A leucine flanked along its helix by an arginine and a lysine marks this site on the target, a co-chaperone DjlA N-terminal domain-containing protein from Alphaproteobacteria. A 68-residue minibinder meets the site with its first two helices and the adjoining loops. All structures and changes in binding described here are computed, and none has been checked by experiment.

Target sequence: MFYPDKNFINTLSNGERFIFLKIICGTVAANRQVSREELLYLKEAALKYEVSGESLANMIKSSDRTALMMQARMITDRAKALMLIKDMCMVANIDSSLEDSEIDYILDIAAAMHIEPERVKEINAVVNEYLAVSQKACILLEQEHWT

Starting binder: MTEEELEEVIEIVVDIVEDFDITDEAELIEVAYDFLELQLKGEGVSDDELEEAAEEAAKRVKEKRRRR

The two are predicted to dock like this:
């Protein structure tokens, strides 16, 4: 599943959990309007990460890309790094408005974790396929989740 | 920004804030204010308007919790 997964989050140390969520929040950069879909995604993530609403709001509001890139260098497990990139791609694509600044940020974080740009592109493509299939399934099954 | 648009944003923030375990009213208002600000950035909403909306959002969260 591509949404935040409690089983994966439970494999992270307390420090890793905080760093991961901060980096994911950095995708929506505090100097621009955050969309409804982005906030709802980040809210569900914070609940699974067991992070307070105050902390979540502060992570989004006070995002500092230089600090986040330094913190990303501390992530040395490739499997964890790939999962983080997947979550960043989910946030960037959830509202159908992927921006160049979001792509650049994801690539910078990936470089700090030694993840090649080609793999980031592959993960982003799979994320987009997942979101498209999920939307189609909702339409076909006439889910009233939007009422 | 219209009143209808502001109402929609308040409801989004209520939905977000409701799910967190915040019991202190001042904290509830402060967190609601932060999420409203994130949603309304660049829309020309004054600090006073944000505060009023935050108080309204907090009021709705408290009301929904009583009705669970």
């Amino acid at each position: 599943m591509f949404y935040p997964d409690k089983n994966f989050i439970n494999t992270l140390s307390n420090g890793e959990r905080f760093i991961f969520l901060k980096i994911i929040c950095g995708t929506v950069a505090a100097n621009r309007q955050v969309s409804r879909e982005e906030l709802l995604y980040l809210k569900e993530a914070a609940l699974k990460y067991e992070v307070s609403g105050e902390s979540l709001a502060n992570m989004i509001k006070s995002s500092d890309r230089t600090a986040l890139m330094m913190q990303a260098r501390m992530i040395t497990d490739r499997a964890k790094a790939l999962m983080l990139i997947k979550d960043m791609c989910m946030v960037a694509n959830i509202d159908s408005s992927l921006e160049d600044s979001e792509i650049d940020y994801i690539l910078d974080i990936a470089a700090a974790m030694h993840i090649e740009p080609e793999r980031v592109k592959e993960i982003n493509a799979v994320v987009n396929e997942y979101l498209a299939v999920s939307q189609k399934a909702c339409i076909l099954l006439e889910q009233e989740h939007w009422t | 920004m219209t009143e209808e648009e502001l109402e929609e944003v308040i409801e989004i923030v209520v939905d977000i804030v409701e799910d967190f375990d915040i019991t202190d009213e001042a904290e509830l208002i402060e967190v609601a204010y932060d999420f409203l600000e994130l949603q309304l950035k660049g829309e020309g909403v004054s600090d006073d308007e944000l505060e009023e909306a935050a108080e309204e959002a907090a009021k709705r969260v408290k009301e929904k919790r009583r009705r669970r």

## Trial 1: Phe20Val and Phe35Lys

With Phe20Val and Phe35Lys, interaction with the target is predicted to be strongly disfavoured relative to the start. The binder's loop residue Phe20 originally lies against target Lys43, Ala46, Leu47, Ser52 and Gly53, while Phe35 on helix 2 covers target Leu39, Leu56 and Ala57. The variant cannot be placed reliably. Lost nonpolar surface and a buried charge are both plausible causes.

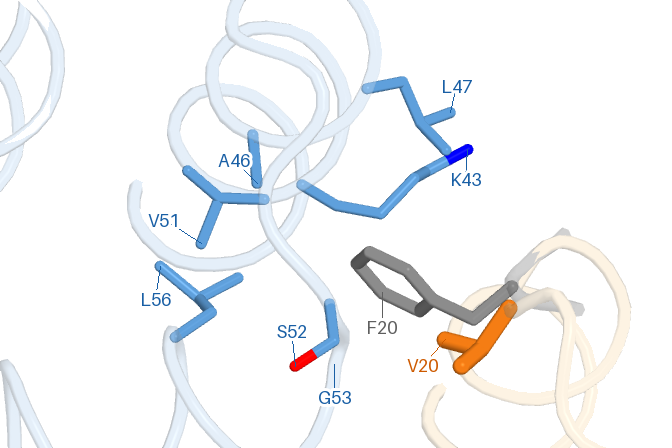
Phe20Val overlaid on the earlier pose, with the old side chain gray, the new one orange and target residues, including Lys43, Leu47 and Gly53, blue. The close-ups each come from a single predicted structure, whose polar contacts are dashed; the text goes by what most predictions agree on, which may be fewer bonds.

## Trial 2: Val31Lys

Val31Lys is a predicted regression from the starting design. Val31, on binder helix 2, rests against target Gly53 and Glu54, and the replacement leaves the pose uncertain. Despite the nearby acid, lysine may fit poorly so close to the target's backbone.

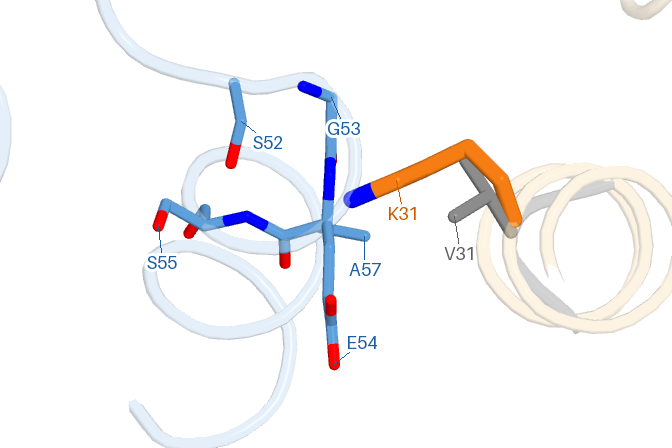
Val31Lys overlaid on the earlier pose, beside target Gly53, Glu54 and Ala57.

## Trial 3: Phe35Leu and Glu37Gln

Making Phe35Leu and Glu37Gln is expected to compromise binding severely. On binder helix 2, Phe35 covers the hydrophobic patch around target Leu56, whereas Glu37 only grazes target Lys61. No dependable pose emerges. Losing the ring seems the likelier cause, but the replacements are not tested separately.

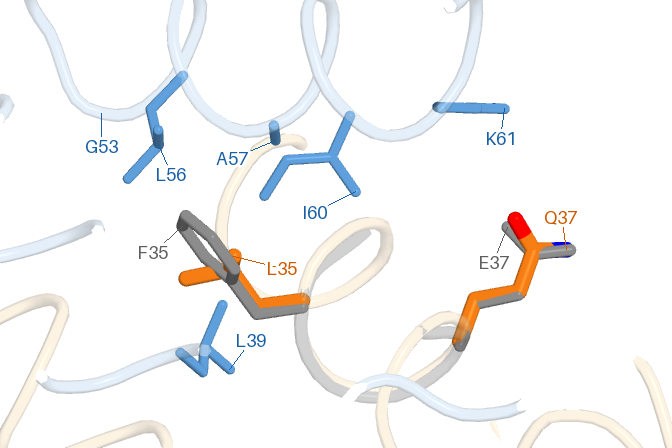
Phe35Leu and Glu37Gln with target Leu39, Leu56, Ala57 and Lys61.

## Trial 4: Lys41Gln

With Lys41Gln in place, predicted binding is about the same as for the starting design, which is retained. In the loop after binder helix 2, Lys41 hydrogen-bonds to the backbone of target Ala30 and touches Asn31. Glutamine moves both interactions to target Arg32. Binder Glu37 gains a salt bridge to target Lys61 while binder Glu43 loses its hydrogen bond to target Gln33, so the exchanges may cancel.

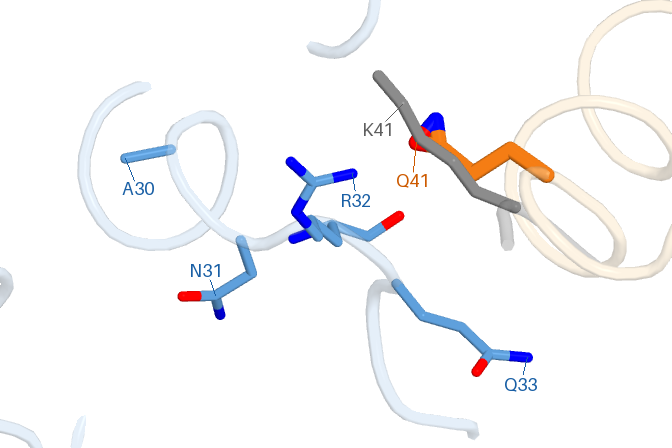
Lys41Gln beside target Ala30, Asn31, Arg32 and Gln33.

## Trial 5: Phe20Met

Under Phe20Met, the modelled interaction is heavily disfavoured. The binder loses the ring lying between target Lys43, Leu47 and Gly53, and its placement becomes uncertain. Methionine is also nonpolar, which suggests that hydrophobicity alone is insufficient here.

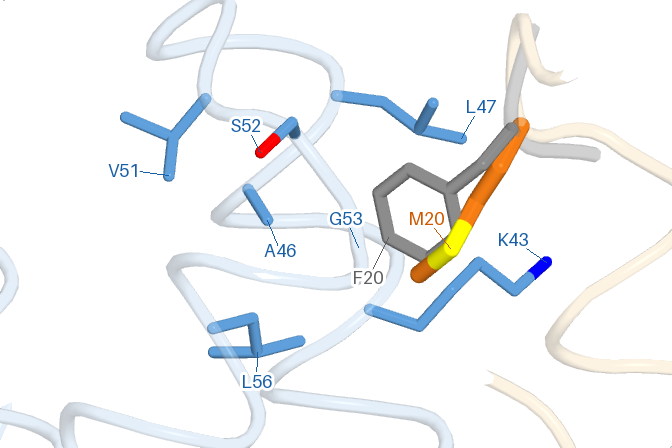
Phe20Met among target Lys43, Ala46, Leu47 and Gly53.

## Trial 6: Ile12Phe

Ile12Phe is a large predicted improvement and is carried forward. On binder helix 1, isoleucine contacts only target Arg36, whereas phenylalanine also reaches Leu39 and Leu40. Covering these leucines probably outweighs the loss of the hydrogen bond between binder Glu43 and target Gln33.

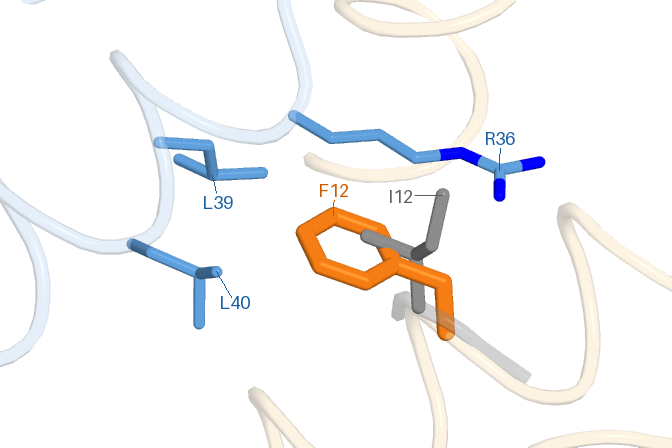
Ile12Phe with target Arg36, Leu39 and Leu40.

## Trial 7: Ile16Lys

Adding Ile16Lys to the best design so far is expected to impair binding greatly. Ile16, a helical turn from binder Phe12, sits against target Leu39, Leu40 and Lys43. The variant has no reliable pose, plausibly because it puts a positive charge against two leucines and another lysine.

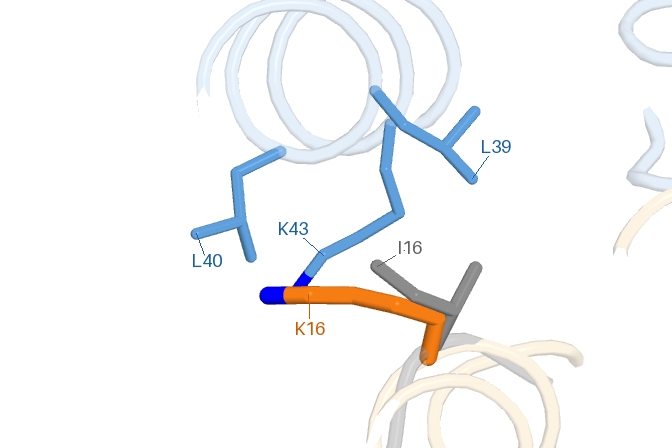
Ile16Lys overlaid on the earlier pose, facing target Leu39, Leu40 and Lys43.

## Trial 8: Gln39Phe

With Gln39Phe, computed binding is much weaker than for the best design so far. Gln39, on binder helix 2, hydrogen-bonds with target Gln33 and the Val34 backbone and touches Arg36 and Leu39. Phenylalanine contacts target Val34, Ser35, Arg36 and Leu39 but makes neither bond, and binder Leu38 loses its backbone hydrogen bond to target Val34. The bulky ring may disturb the fit along this target loop.

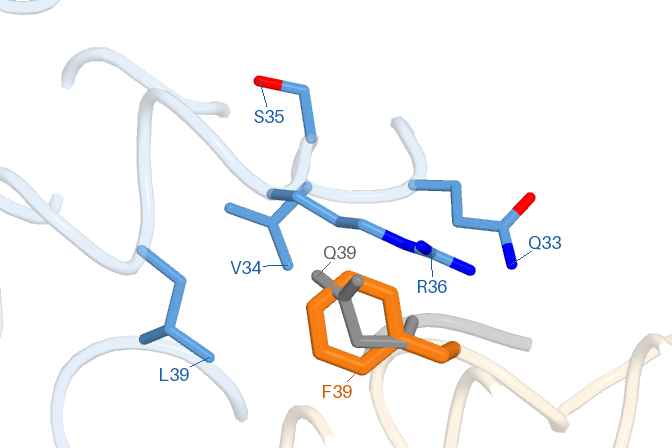
Gln39Phe beside target Gln33, Val34, Ser35, Arg36 and Leu39.

## Trial 9: Lys41Pro

Under Lys41Pro, the predicted interaction is essentially unaffected, and the replacement is not kept. Proline leans on target Gln33 instead of engaging Ala30 and Asn31. Binder Leu38 again loses its backbone bond to target Val34, while binder Glu37 pairs with target Lys61. Both changes also accompany Gln39Phe, so they are unlikely to explain that decline alone.

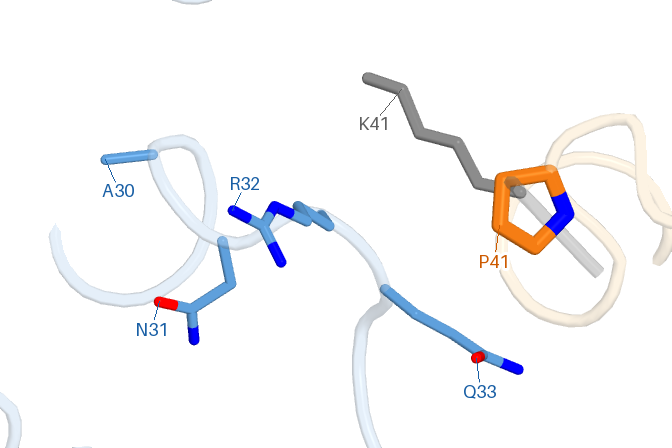
Lys41Pro beside target residues Ala30 to Gln33.

## Trial 10: Phe20Gln

Phe20Gln is a large computed regression from the best design so far. A polar amide replaces the ring against target Ala46, Leu47 and Gly53, and no trustworthy pose results. Glutamine probably suits this largely nonpolar surface poorly.

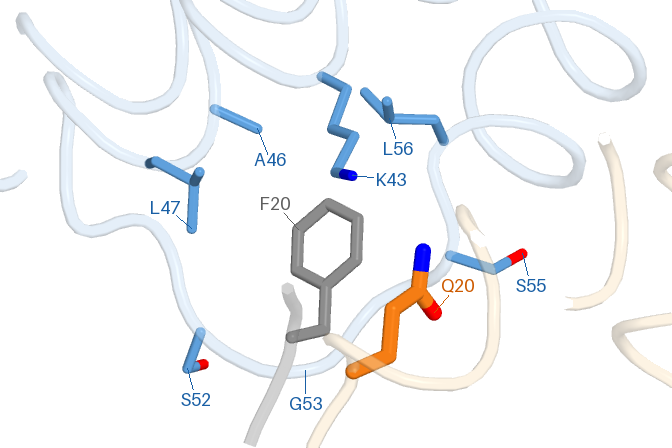
Phe20Gln with target Lys43, Ala46, Leu47 and Gly53.

## Trial 11: Phe20Leu

Making Phe20Leu is predicted to weaken binding sharply. Leucine still touches target Lys43 and Gly53 but no longer reaches Ala46, Leu47 or Ser52, and binder Leu38 loses its backbone bond to target Val34. Together with the earlier replacements, this suggests that the position needs the breadth of an aromatic ring.

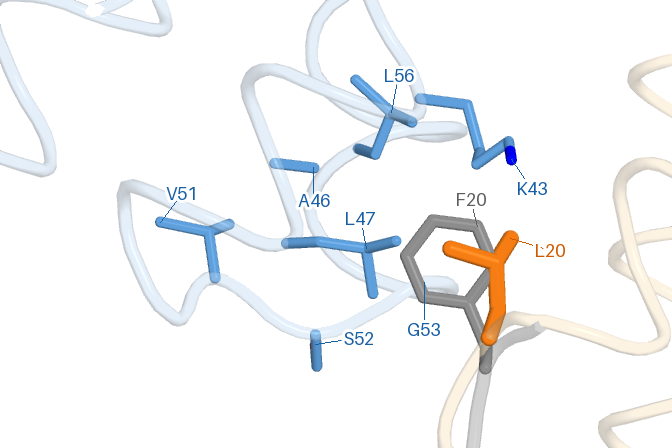
Phe20Leu among target Lys43, Ala46, Leu47, Ser52 and Gly53.

## Trial 12: Leu40Val

With Leu40Val in the binder, predicted binding is stronger, and the replacement is kept alongside Phe12. Both the old and the new side chain on helix 2 merely brush target Gln33. The contacts do not explain the gain.

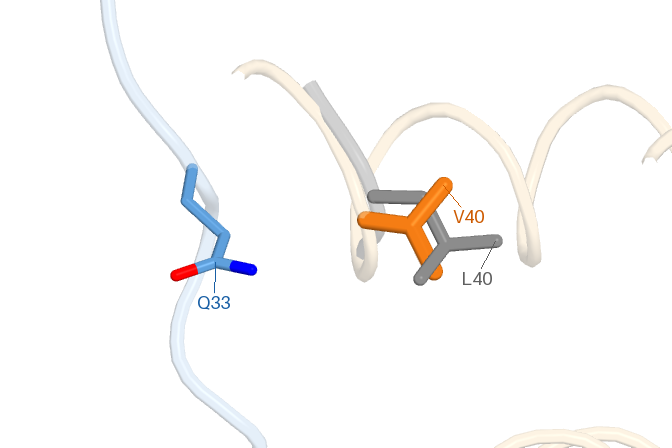
Binder replacement Leu40Val near target Gln33.

## Trial 13: Glu27Arg

Under Glu27Arg, the modelled interaction is about unchanged, so the best design so far stands. Glu27, on binder helix 2, lies near the like-charged target Glu54, which arginine hardly contacts. Binder Glu30 is also no longer close to that acid, and binder Ile22 now rests against it. Relieving the repulsion apparently achieves little by itself.

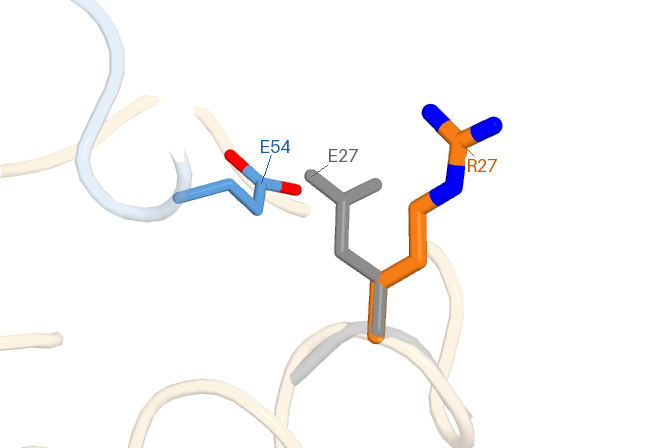
Glu27Arg near target Glu54.

## Trial 14: Asp19Tyr

Asp19Tyr is a steep predicted regression. Asp19, on binder helix 1, forms a salt bridge with target Lys43 despite the nearby Glu44, and tyrosine trades this for contact with target Leu47. Binder Ile16 and Leu38 also lose packing against target Leu40 and Val34, respectively, and binder Lys41 loses its bond to target Ala30. The missing charge pair and added bulk may unsettle the wider interface.

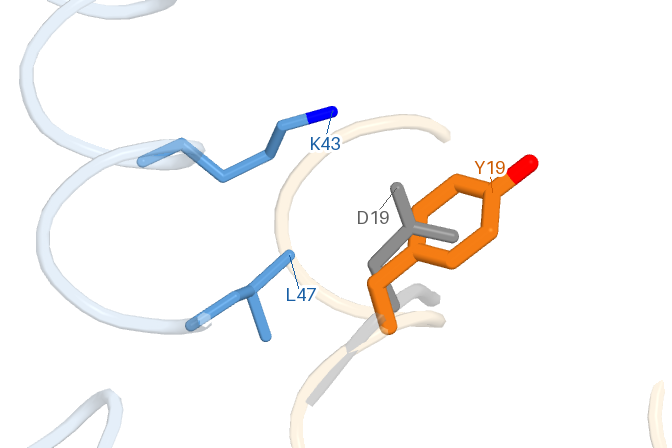
Asp19Tyr with target Lys43 and Leu47.

## Trial 15: Glu27Arg and Gln39Met

Making Glu27Arg and Gln39Met together is expected to improve binding, and both are carried forward. Binder Arg27 now replaces repulsion from target Glu54 with a salt bridge. Binder Met39 gives up glutamine's hydrogen bonds but stays against target Arg36 and Leu39, perhaps fitting more flexibly than phenylalanine. Binder Glu8 gains a salt bridge to target Arg36, and binder Lys41 and Glu43 engage target Gln33. Since Glu27Arg alone is neutral, the gain appears to require methionine, either by itself or in combination.

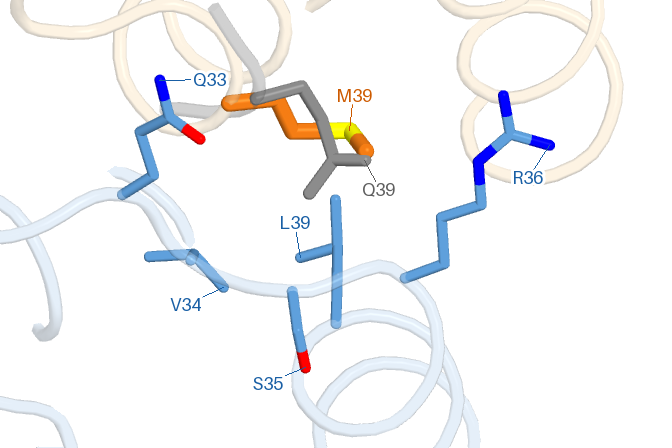
Gln39Met beside target Gln33, Val34, Arg36 and Leu39.

## Trial 16: Val31Ser

With Val31Ser, computed binding is weaker than for the best design so far. Valine sits against target Gly53, which serine scarcely reaches. Binder Phe35 picks up contact with that glycine, but binder Asp34 loses its packing against target Lys61. As lysine also fares worse, position 31 seems to prefer a compact nonpolar side chain.

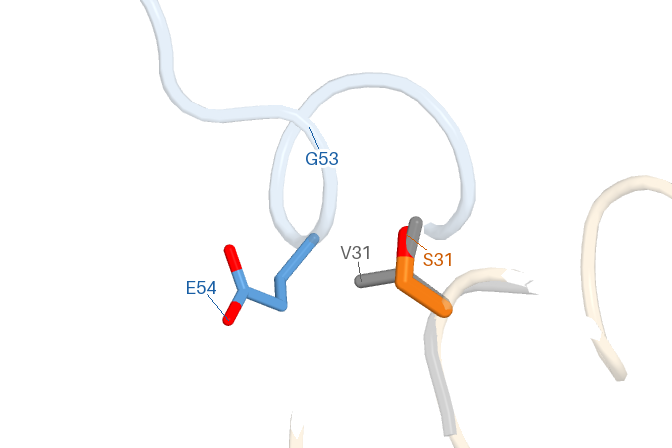
Val31Ser beside target Gly53 and Glu54.

## The resulting design

The best design overall carries Ile12Phe, Glu27Arg, Gln39Met and Leu40Val. Its interface is confidently modelled, and it is predicted to bind far better than the start.

Final binder: MTEEELEEVIEFVVDIVEDFDITDEARLIEVAYDFLELMVKGEGVSDDELEEAAEEAAKRVKEKRRRR

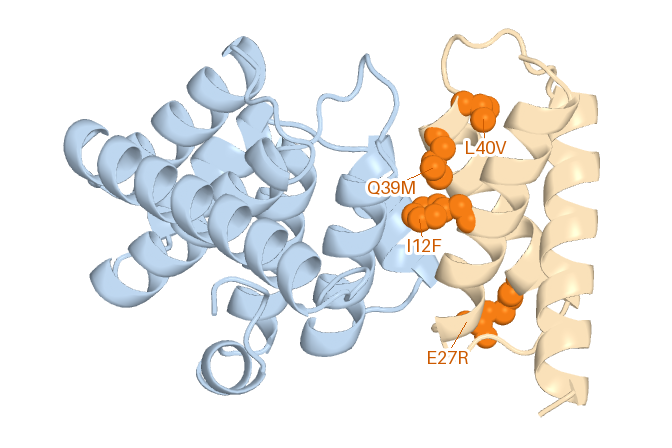
The final complex, with the target pale blue, the binder pale orange and side chains that differ from the start as orange spheres.

## What the target wants

The predictions favour a closely fitted nonpolar core. Binder Phe12 and Ile16 cover the area around target Leu39, Phe20 spreads between target Leu47 and Gly53, and Val31 rests on that glycine. Binder Phe35 probably belongs to this core too, although it is changed only alongside other residues.

Around the core, the predictions favour keeping binder Asp19 opposite target Lys43 and combining a flexible Met39 with Arg27 opposite target Glu54. Valine is preferred to leucine at binder position 40 for unclear reasons, and position 41 tolerates glutamine or proline. The binder changes to avoid are nonaromatic residues at position 20, lysine at 16, lysine or serine at 31, and bulky rings at 19 or 39.